# Mutations in a minibinder against a Cyanophyceae response regulator

The target was a Cyanophyceae response regulator with a CheY-like receiver domain and a winged-helix DNA-binding domain.

Target sequence (possibly a single domain): MSCILIAEDERRITAFIDKGLRKYGFSTAIATDGEQAVLMAQSDKFDLLLLDLGLLVKDGWTVLAELRQQGKQLPIIIVTARDDVAEKKVGLQYEANDYLTKPFRFQDLLARVHNHLGSGLMK

Starting binder: MKKFREDLEFFVEEFPNDLEVWEYAYLSQKAGIKEFAKNGETKEDREFFREILKRMERNLKRLRQ

This is the structural model for those sequences.
């Protein structure tokens, strides 16, 4: 069973993602700010991180940079508002594994999750 | 298009009384539903998306009462 960390502070979107992913057999945990996201991702309990860029305390770009600087290789999918992705895409493309723009269809999220879990491990 | 229909049916059928899921499902999917209701490839798809939008709005009103 793959475990997905959801770093997002908006309760409605985390409920949407959590319920959808559980339907497809994943376990999930939720980090509601950037500091919590780093701490939880460091635990090595998670197979993939869904990372919102607009997190409180520590923004998502900072979370991404810190995890990669620490050598964490887990797949990270950025889930963000469209405008943020356009402005930072080039500078951060080597550190994130994928991007998904809000609002999104659940199957678009699921396809990306499967792609990045499948590419790292053939389970 | 087929996957989008399946997602909408999943949330409608599995979480009919979860307001938080429904609020985001409606908020996040509304624009896509309207786009396919207008510009979907087949007449059946356009009709499906028009009808599902009405169902989602009706259910959301029910949950907010």
């Amino acid at each position: 069973m793959s475990c997905i960390l959801i770093a997002e502070d908006e309760r409605r979107i985390t409920a949407f993602i959590d319920k959808g992913l559980r339907k497809y057999g994943f376990s999930t945990a939720i980090a509601t700010d950037g500091e919590q996201a780093v701490l939880m991702a460091q635990s090595d309990k998670f197979d993939l991180l869904l990372l919102d860029l607009g997190l409180l305390v520590k923004d998502g770009w900072t979370v991404l940079a810190e995890l990669r600087q620490q050598g964490k290789q887990l797949p990270i999918i950025i889930v963000t508002a469209r405008d943020d992705v356009a402005e930072k895409k080039v500078g951060l493309q080597y550190e994130a594994n994928d991007y998904l723009t809000k609002p999104f269809r659940f199957q678009d999220l699921l396809a990306r999750v499967h792609n990045h879990l499948g590419s790292g491990l053939m389970k | 298009m087929k996957k989008f229909r399946e997602d909408l049916e999943f949330f409608v059928e599995e979480f009919p009384n979860d307001l938080e899921v429904w609020e985001y499902a409606y908020l996040s999917q509304k624009a896509g539903i309207k786009e396919f209701a207008k510009n979907g490839e087949t007449k059946e798809d356009r009709e499906f998306f028009r009808e599902i939008l009405k169902r989602m709005e009706r259910n959301l009103k029910r949950l907010r009462q």

All structures and outcomes here were predicted, and none came from measurement.

## E20D

Binder E20, in helix 2, lay against target R11 and R12 and formed a salt bridge with R11. The mutant was predicted to bind better and became the baseline. D20 kept these contacts, and binder Q29 gained one with target R105. The shorter acid may have held the same charge pair with less flexibility.

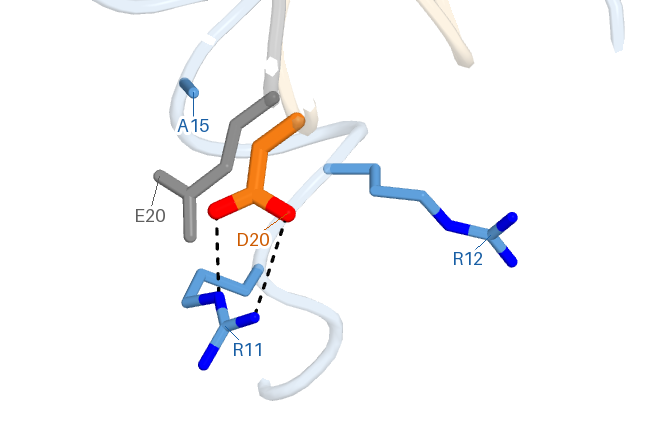
E20D beside target R11, R12 and A15, with the old side chain gray, the new one orange and target residues blue. Each close-up shows one of several predicted models, with close polar atoms joined by dashes; the text goes by what most predictions agree on, which may be fewer bonds.

## K3A and L27F

Binder K3, in helix 1, touched target Q107, while L27, in helix 2, grazed target P103. Predicted binding improved, and both mutations were carried forward. A3 still met Q107 and F27 rested on P103, although binder Y24 lost contact with target F104. The ring may have covered the proline better, but neither mutation was tested alone.

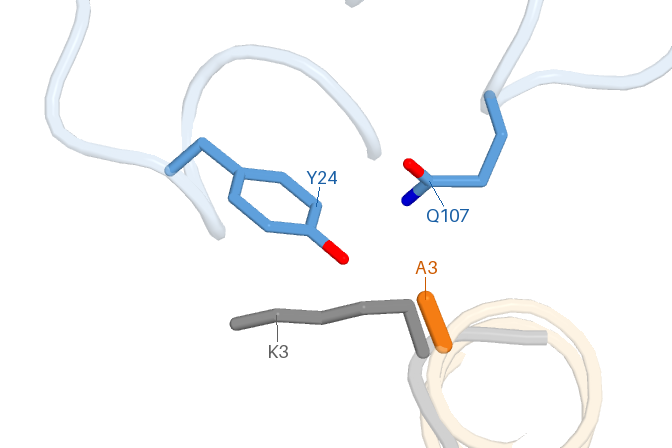
K3A near target Y24 and Q107.

## D20W, Y24M and Q29L

In helix 2, binder D20 paired with target R11, Y24 lay across target R12, I13 and F16, and Q29 hydrogen-bonded to the target's F104 backbone. This mutant was predicted to bind far worse than the baseline and could not be placed reliably. Removing a charge, a ring and a hydrogen-bonding amide together probably took away too much.

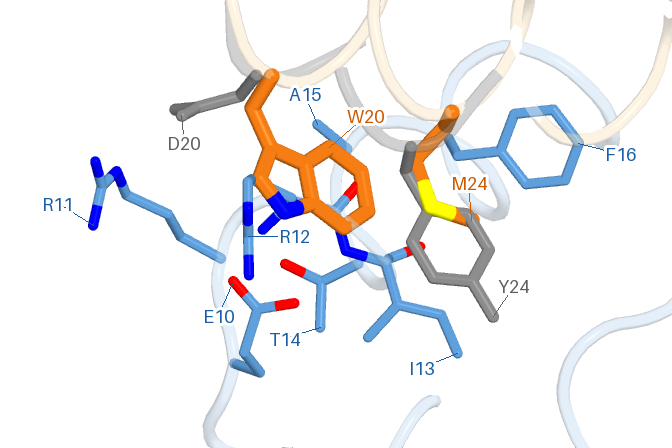
Y24M and D20W, overlaid on the earlier pose, near target R11, R12, I13 and F16.

## A25F and E41K

Binder A25, in helix 2, touched target F16, whereas loop residue E41 had no lasting target contact. The pair was predicted to bind far worse. F25 still met F16, and binder D18 and V21 gained contacts with target K19. However, binder A3 left target Q107, and D7 lost its salt bridge to target K23. Which mutation was responsible was unclear.

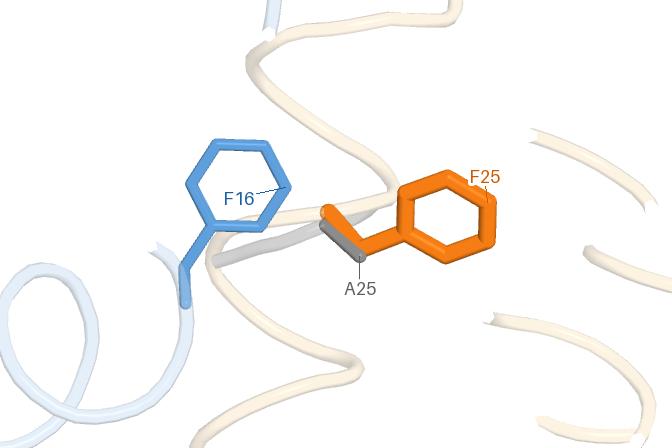
A25F beside target F16.

## Y24F and G32P

Binder Y24 contacted target R12, I13 and F16; G32, further along helix 2, had no stable partner. Predicted binding was worse. F24 kept the tyrosine's contacts and added target F104, while P32 reached target R105. These gains apparently did not offset a cost, perhaps that of losing the hydroxyl.

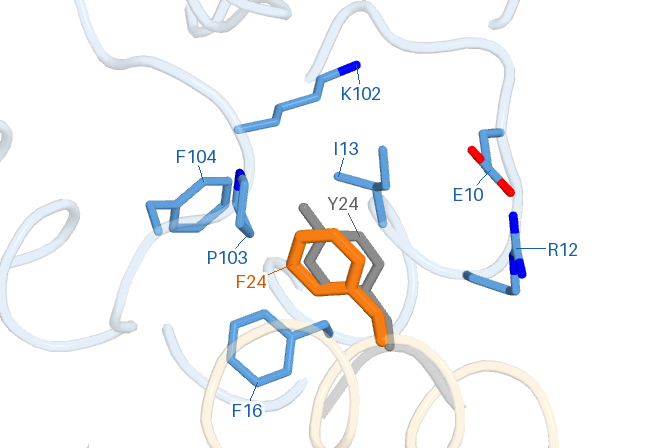
Y24F among target R12, I13, F16 and F104.

## Y24F and A25F

These binder neighbors both touched target F16, with Y24 also reaching target R12 and I13. The mutant was predicted to bind far worse. Both positions kept their partners, but the binder shifted. Its D7 gave up bonds to target K23 and Y24 for target R105 and the backbone of F106 and Q107, and its A3 left Q107. The adjacent rings may have needed this movement to fit.

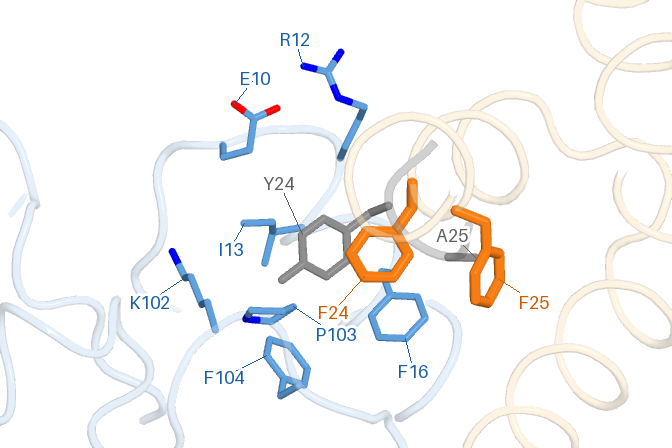
Y24F and A25F near target R12, I13 and F16.

## D7E, F10L and E23R

In helix 1, binder D7 bonded to target K23, Y24 and Q107, and F10 leaned on K23. Binder E23, in helix 2, formed a salt bridge with target R12. Predicted binding was far worse, with no dependable pose. Arginine facing arginine could have been repulsive, though lengthening the acid or removing the ring may also have mattered.

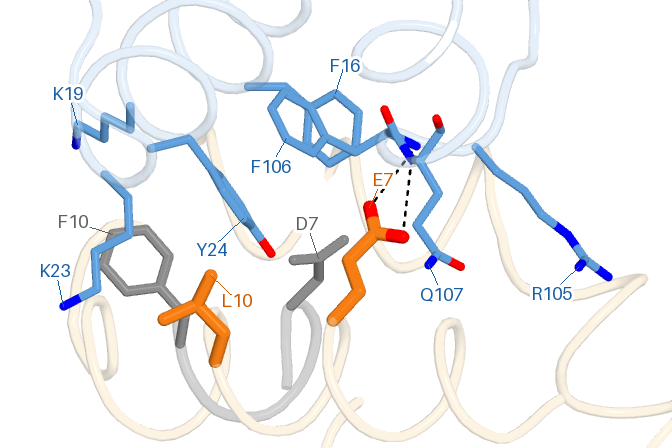
D7E and F10L near target K19, K23, Y24 and Q107.

## F10Y and S28V

Binder F10 rested against target K23, and S28, in helix 2, brushed target F16, P103 and F104. The mutant was predicted to bind far worse, and its placement was uncertain. Branched valine suits helices poorly and may have crowded the interface, but its effect could not be separated from that of F10Y.

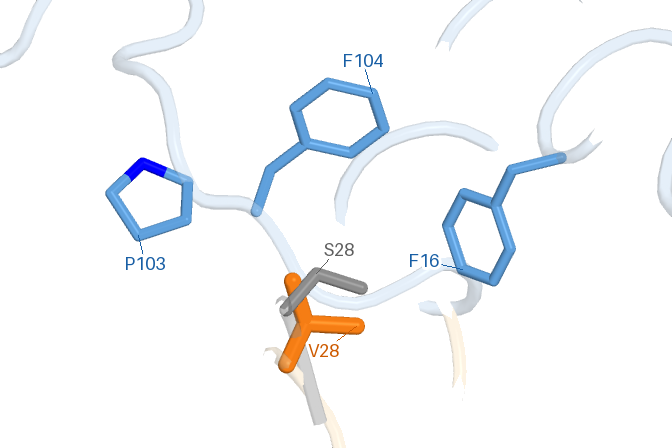
S28V beside target F16, P103 and F104.

## Y24F

This mutation removed only the hydroxyl from binder Y24, which lay on target R12, I13 and F16. The mutant was predicted to bind worse. F24 retained those partners and added target F104, so the contacts did not explain the decline. The hydroxyl may have suited the polar surroundings near R12.

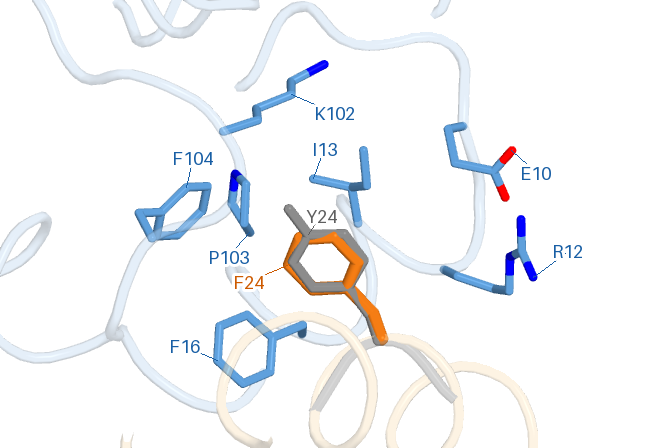
Y24F with target R12, I13, F16 and F104.

## A3Y

Binder A3 sat against target Q107. With tyrosine there, predicted binding worsened. Y3 found no lasting partner, although binder D18 and V21 gained contacts with target K19. Since both lysine and alanine had reached Q107, the bulky, rigid ring was probably a poor fit.

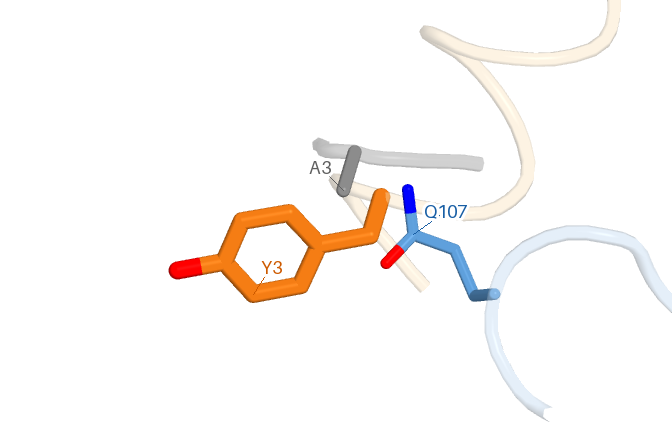
A3Y near target Q107.

## R5K and F27E

Binder R5, in helix 1, had no persistent target contact, while F27 covered target P103. The pair was predicted to bind worse. Neither new residue engaged the target steadily, though binder D18 gained a salt bridge to target K19. Losing the nonpolar contact with proline seemed the likelier cause.

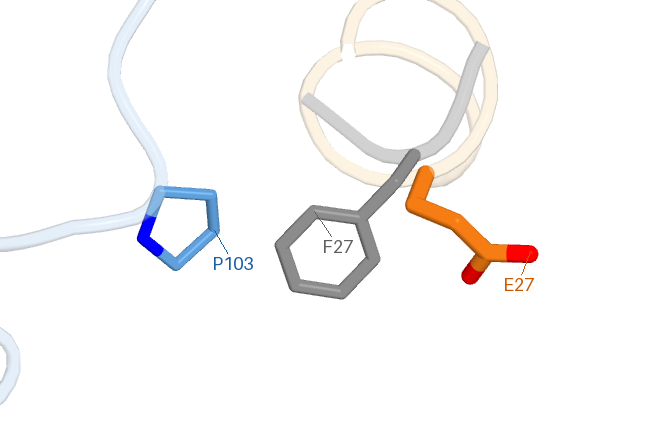
F27E near target P103.

## D20E and A25P

Binder D20 contacted target R11 and R12, and A25 touched target F16. Predicted binding was far worse, and no reliable pose emerged. Glutamate had been compatible with binding in the starting model, so the stronger suspect was proline, which breaks backbone hydrogen bonding within a helix.

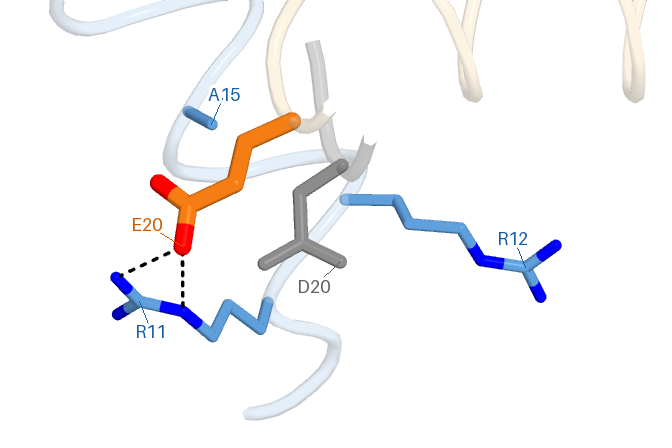
D20E beside target R11, R12 and A15.

## A25F and R64K

Binder A25 met target F16, while R64, in helix 3, had no steady partner on the target. This mutant was predicted to bind better and became the baseline. F25 lay against F16 in a shifted pose. Binder F4 gained target F104, A3 left target Q107, and D7 traded target K23 and Y24 for R105 and the F106 backbone.

Ring-to-ring packing may have helped, but A25F had also appeared in two mutants with far worse predicted binding, one with a similar shift. The contacts did not explain this dependence on the accompanying mutation.

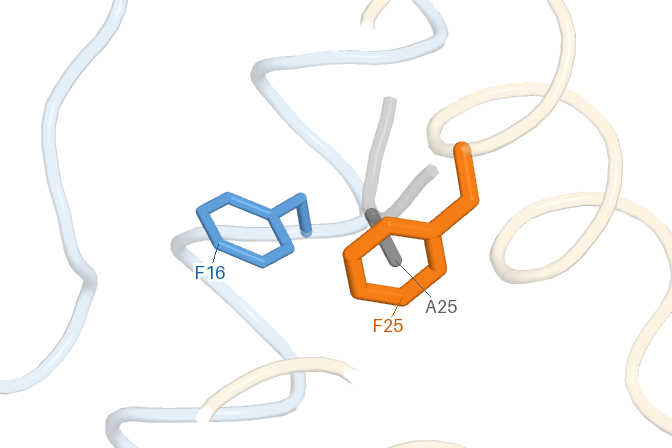
A25F against target F16.

## V12I and Y24F

Binder V12, in helix 1, made no regular target contact, and Y24 still touched target R12, I13 and F16. Against the new baseline, predicted binding was far worse. Neither position changed partners, but binder F4 lost target F104 and A3 gained target R105. Given the single Y24F mutant, the missing hydroxyl probably contributed.

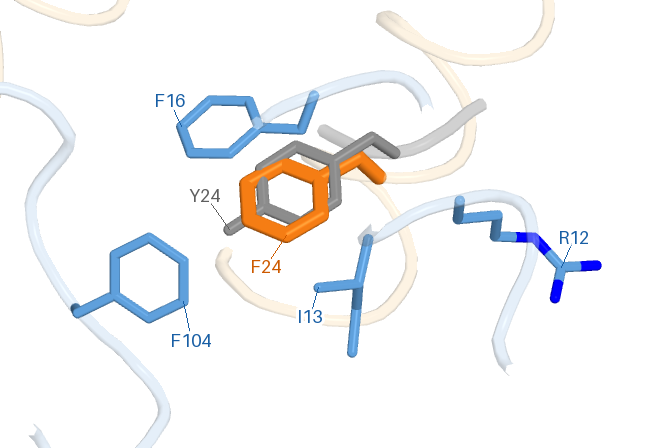
Y24F near target R12, I13, F16 and F104.

## P16K, G32P and R58K

Binder P16, G32 and R58, in helices 1, 2 and 3 respectively, all lacked lasting target contacts. The mutant was predicted to bind better, and all three mutations joined the baseline. Of the new residues, only P32 engaged the target, at R105. The pose moved again: binder A3 regained target Q107, D7 returned from target R105 and F106 to K23 and Y24, and binder F4 left target F104.

Proline may have offered a useful surface to the arginine's hydrocarbon portion. However, G32P was never isolated and had not rescued Y24F earlier.

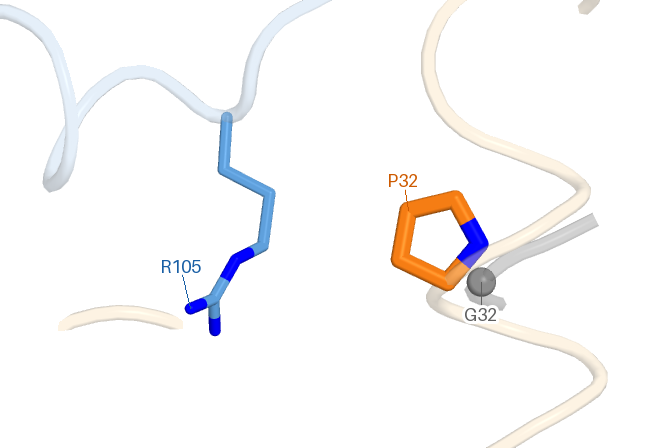
G32P beside target R105, with the old binder overlaid on the new pose.

## V21A and F25Y

In helix 2, binder V21 touched target A15 and F25 touched target F16. Predicted binding became far worse. A21 only grazed target R12, while Y25 stayed on F16. Either the lost nonpolar contact at A15 or a hydroxyl in a hydrophobic patch could have been responsible.

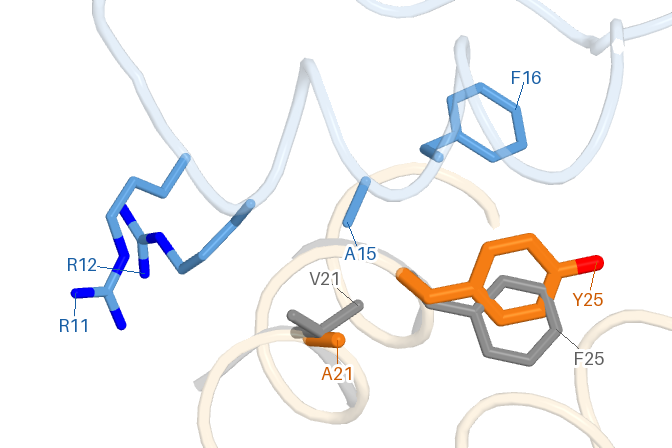
V21A and F25Y near target R12, A15 and F16.

## E6W and S28V

Binder E6, in helix 1, skimmed target K23, and S28 lightly touched target P103. The pair was predicted to bind far worse. W6 remained marginal, V28 pressed on P103, and binder Q29 lost its hydrogen bond to the target's F104 backbone. Valine may have pushed that bond apart, consistent with the earlier S28V mutant, though it was never tested alone.

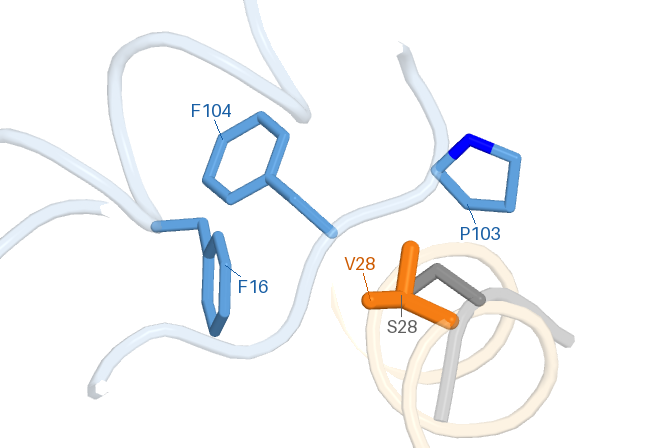
S28V near target F16, P103 and F104.

## Y24L

Binder Y24 spanned target R12, I13 and F16. The leucine mutant was predicted to bind worse. L24 kept R12 and I13, and binder V21 gained R12, but both L24 and binder F25 lost F16. The tyrosine ring probably helped seat this part of helix 2.

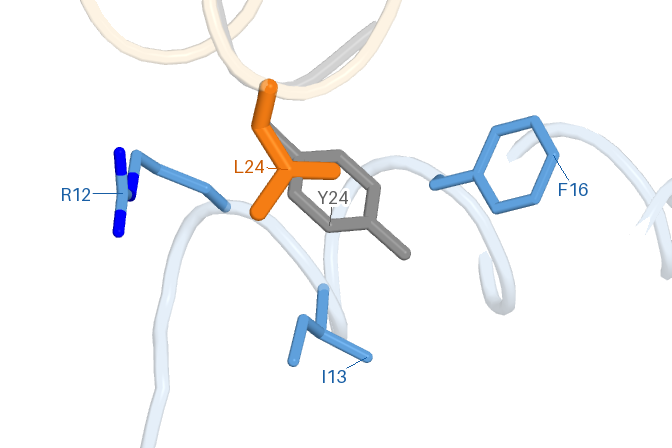
Y24L beside target R12, I13 and F16.

## The final design and what the predictions favored

The best design carried K3A, P16K, E20D, A25F, L27F, G32P, R58K and R64K. It was predicted to bind far better than the starting binder, with a confidently modelled interface.

Final binder: MKAFREDLEFFVEEFKNDLDVWEYFYFSQKAPIKEFAKNGETKEDREFFREILKRMEKNLKRLKQ

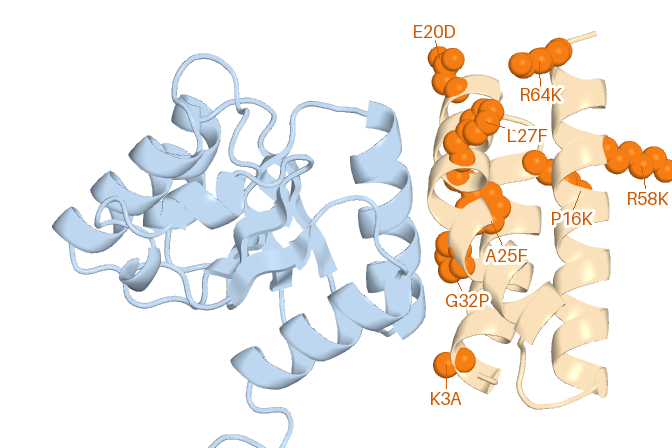
The final complex, with the target pale blue, the binder pale orange and side chains that differ from the start as orange spheres.

The predictions favored an aromatic cluster around target F16, supplied by binder F11, F15, Y24 and F25, with nonpolar V21 against target A15. Tyrosine at binder position 24 outperformed both phenylalanine and leucine, whereas the value of F25 depended on context.

Around this cluster, the favored design met the target's basic residues with acids: binder D7 paired with target K23, E14 with target K19, and D18 and D20 with target R11. Aspartate was preferred to glutamate at position 20. Binder Q29 supplied a hydrogen bond to the target's F104 backbone. Nonpolar side chains completed the interface, with small A3 on target Q107, F4 and P32 on target R105, and F10 on target K19 and K23.

The predictions disfavored tyrosine at binder position 3. Less certainly, because the mutations came in combinations, they also argued against removing the acids at 20 and 23, shrinking V21, or placing proline or tyrosine at 25, glutamate at 27 or valine at 28.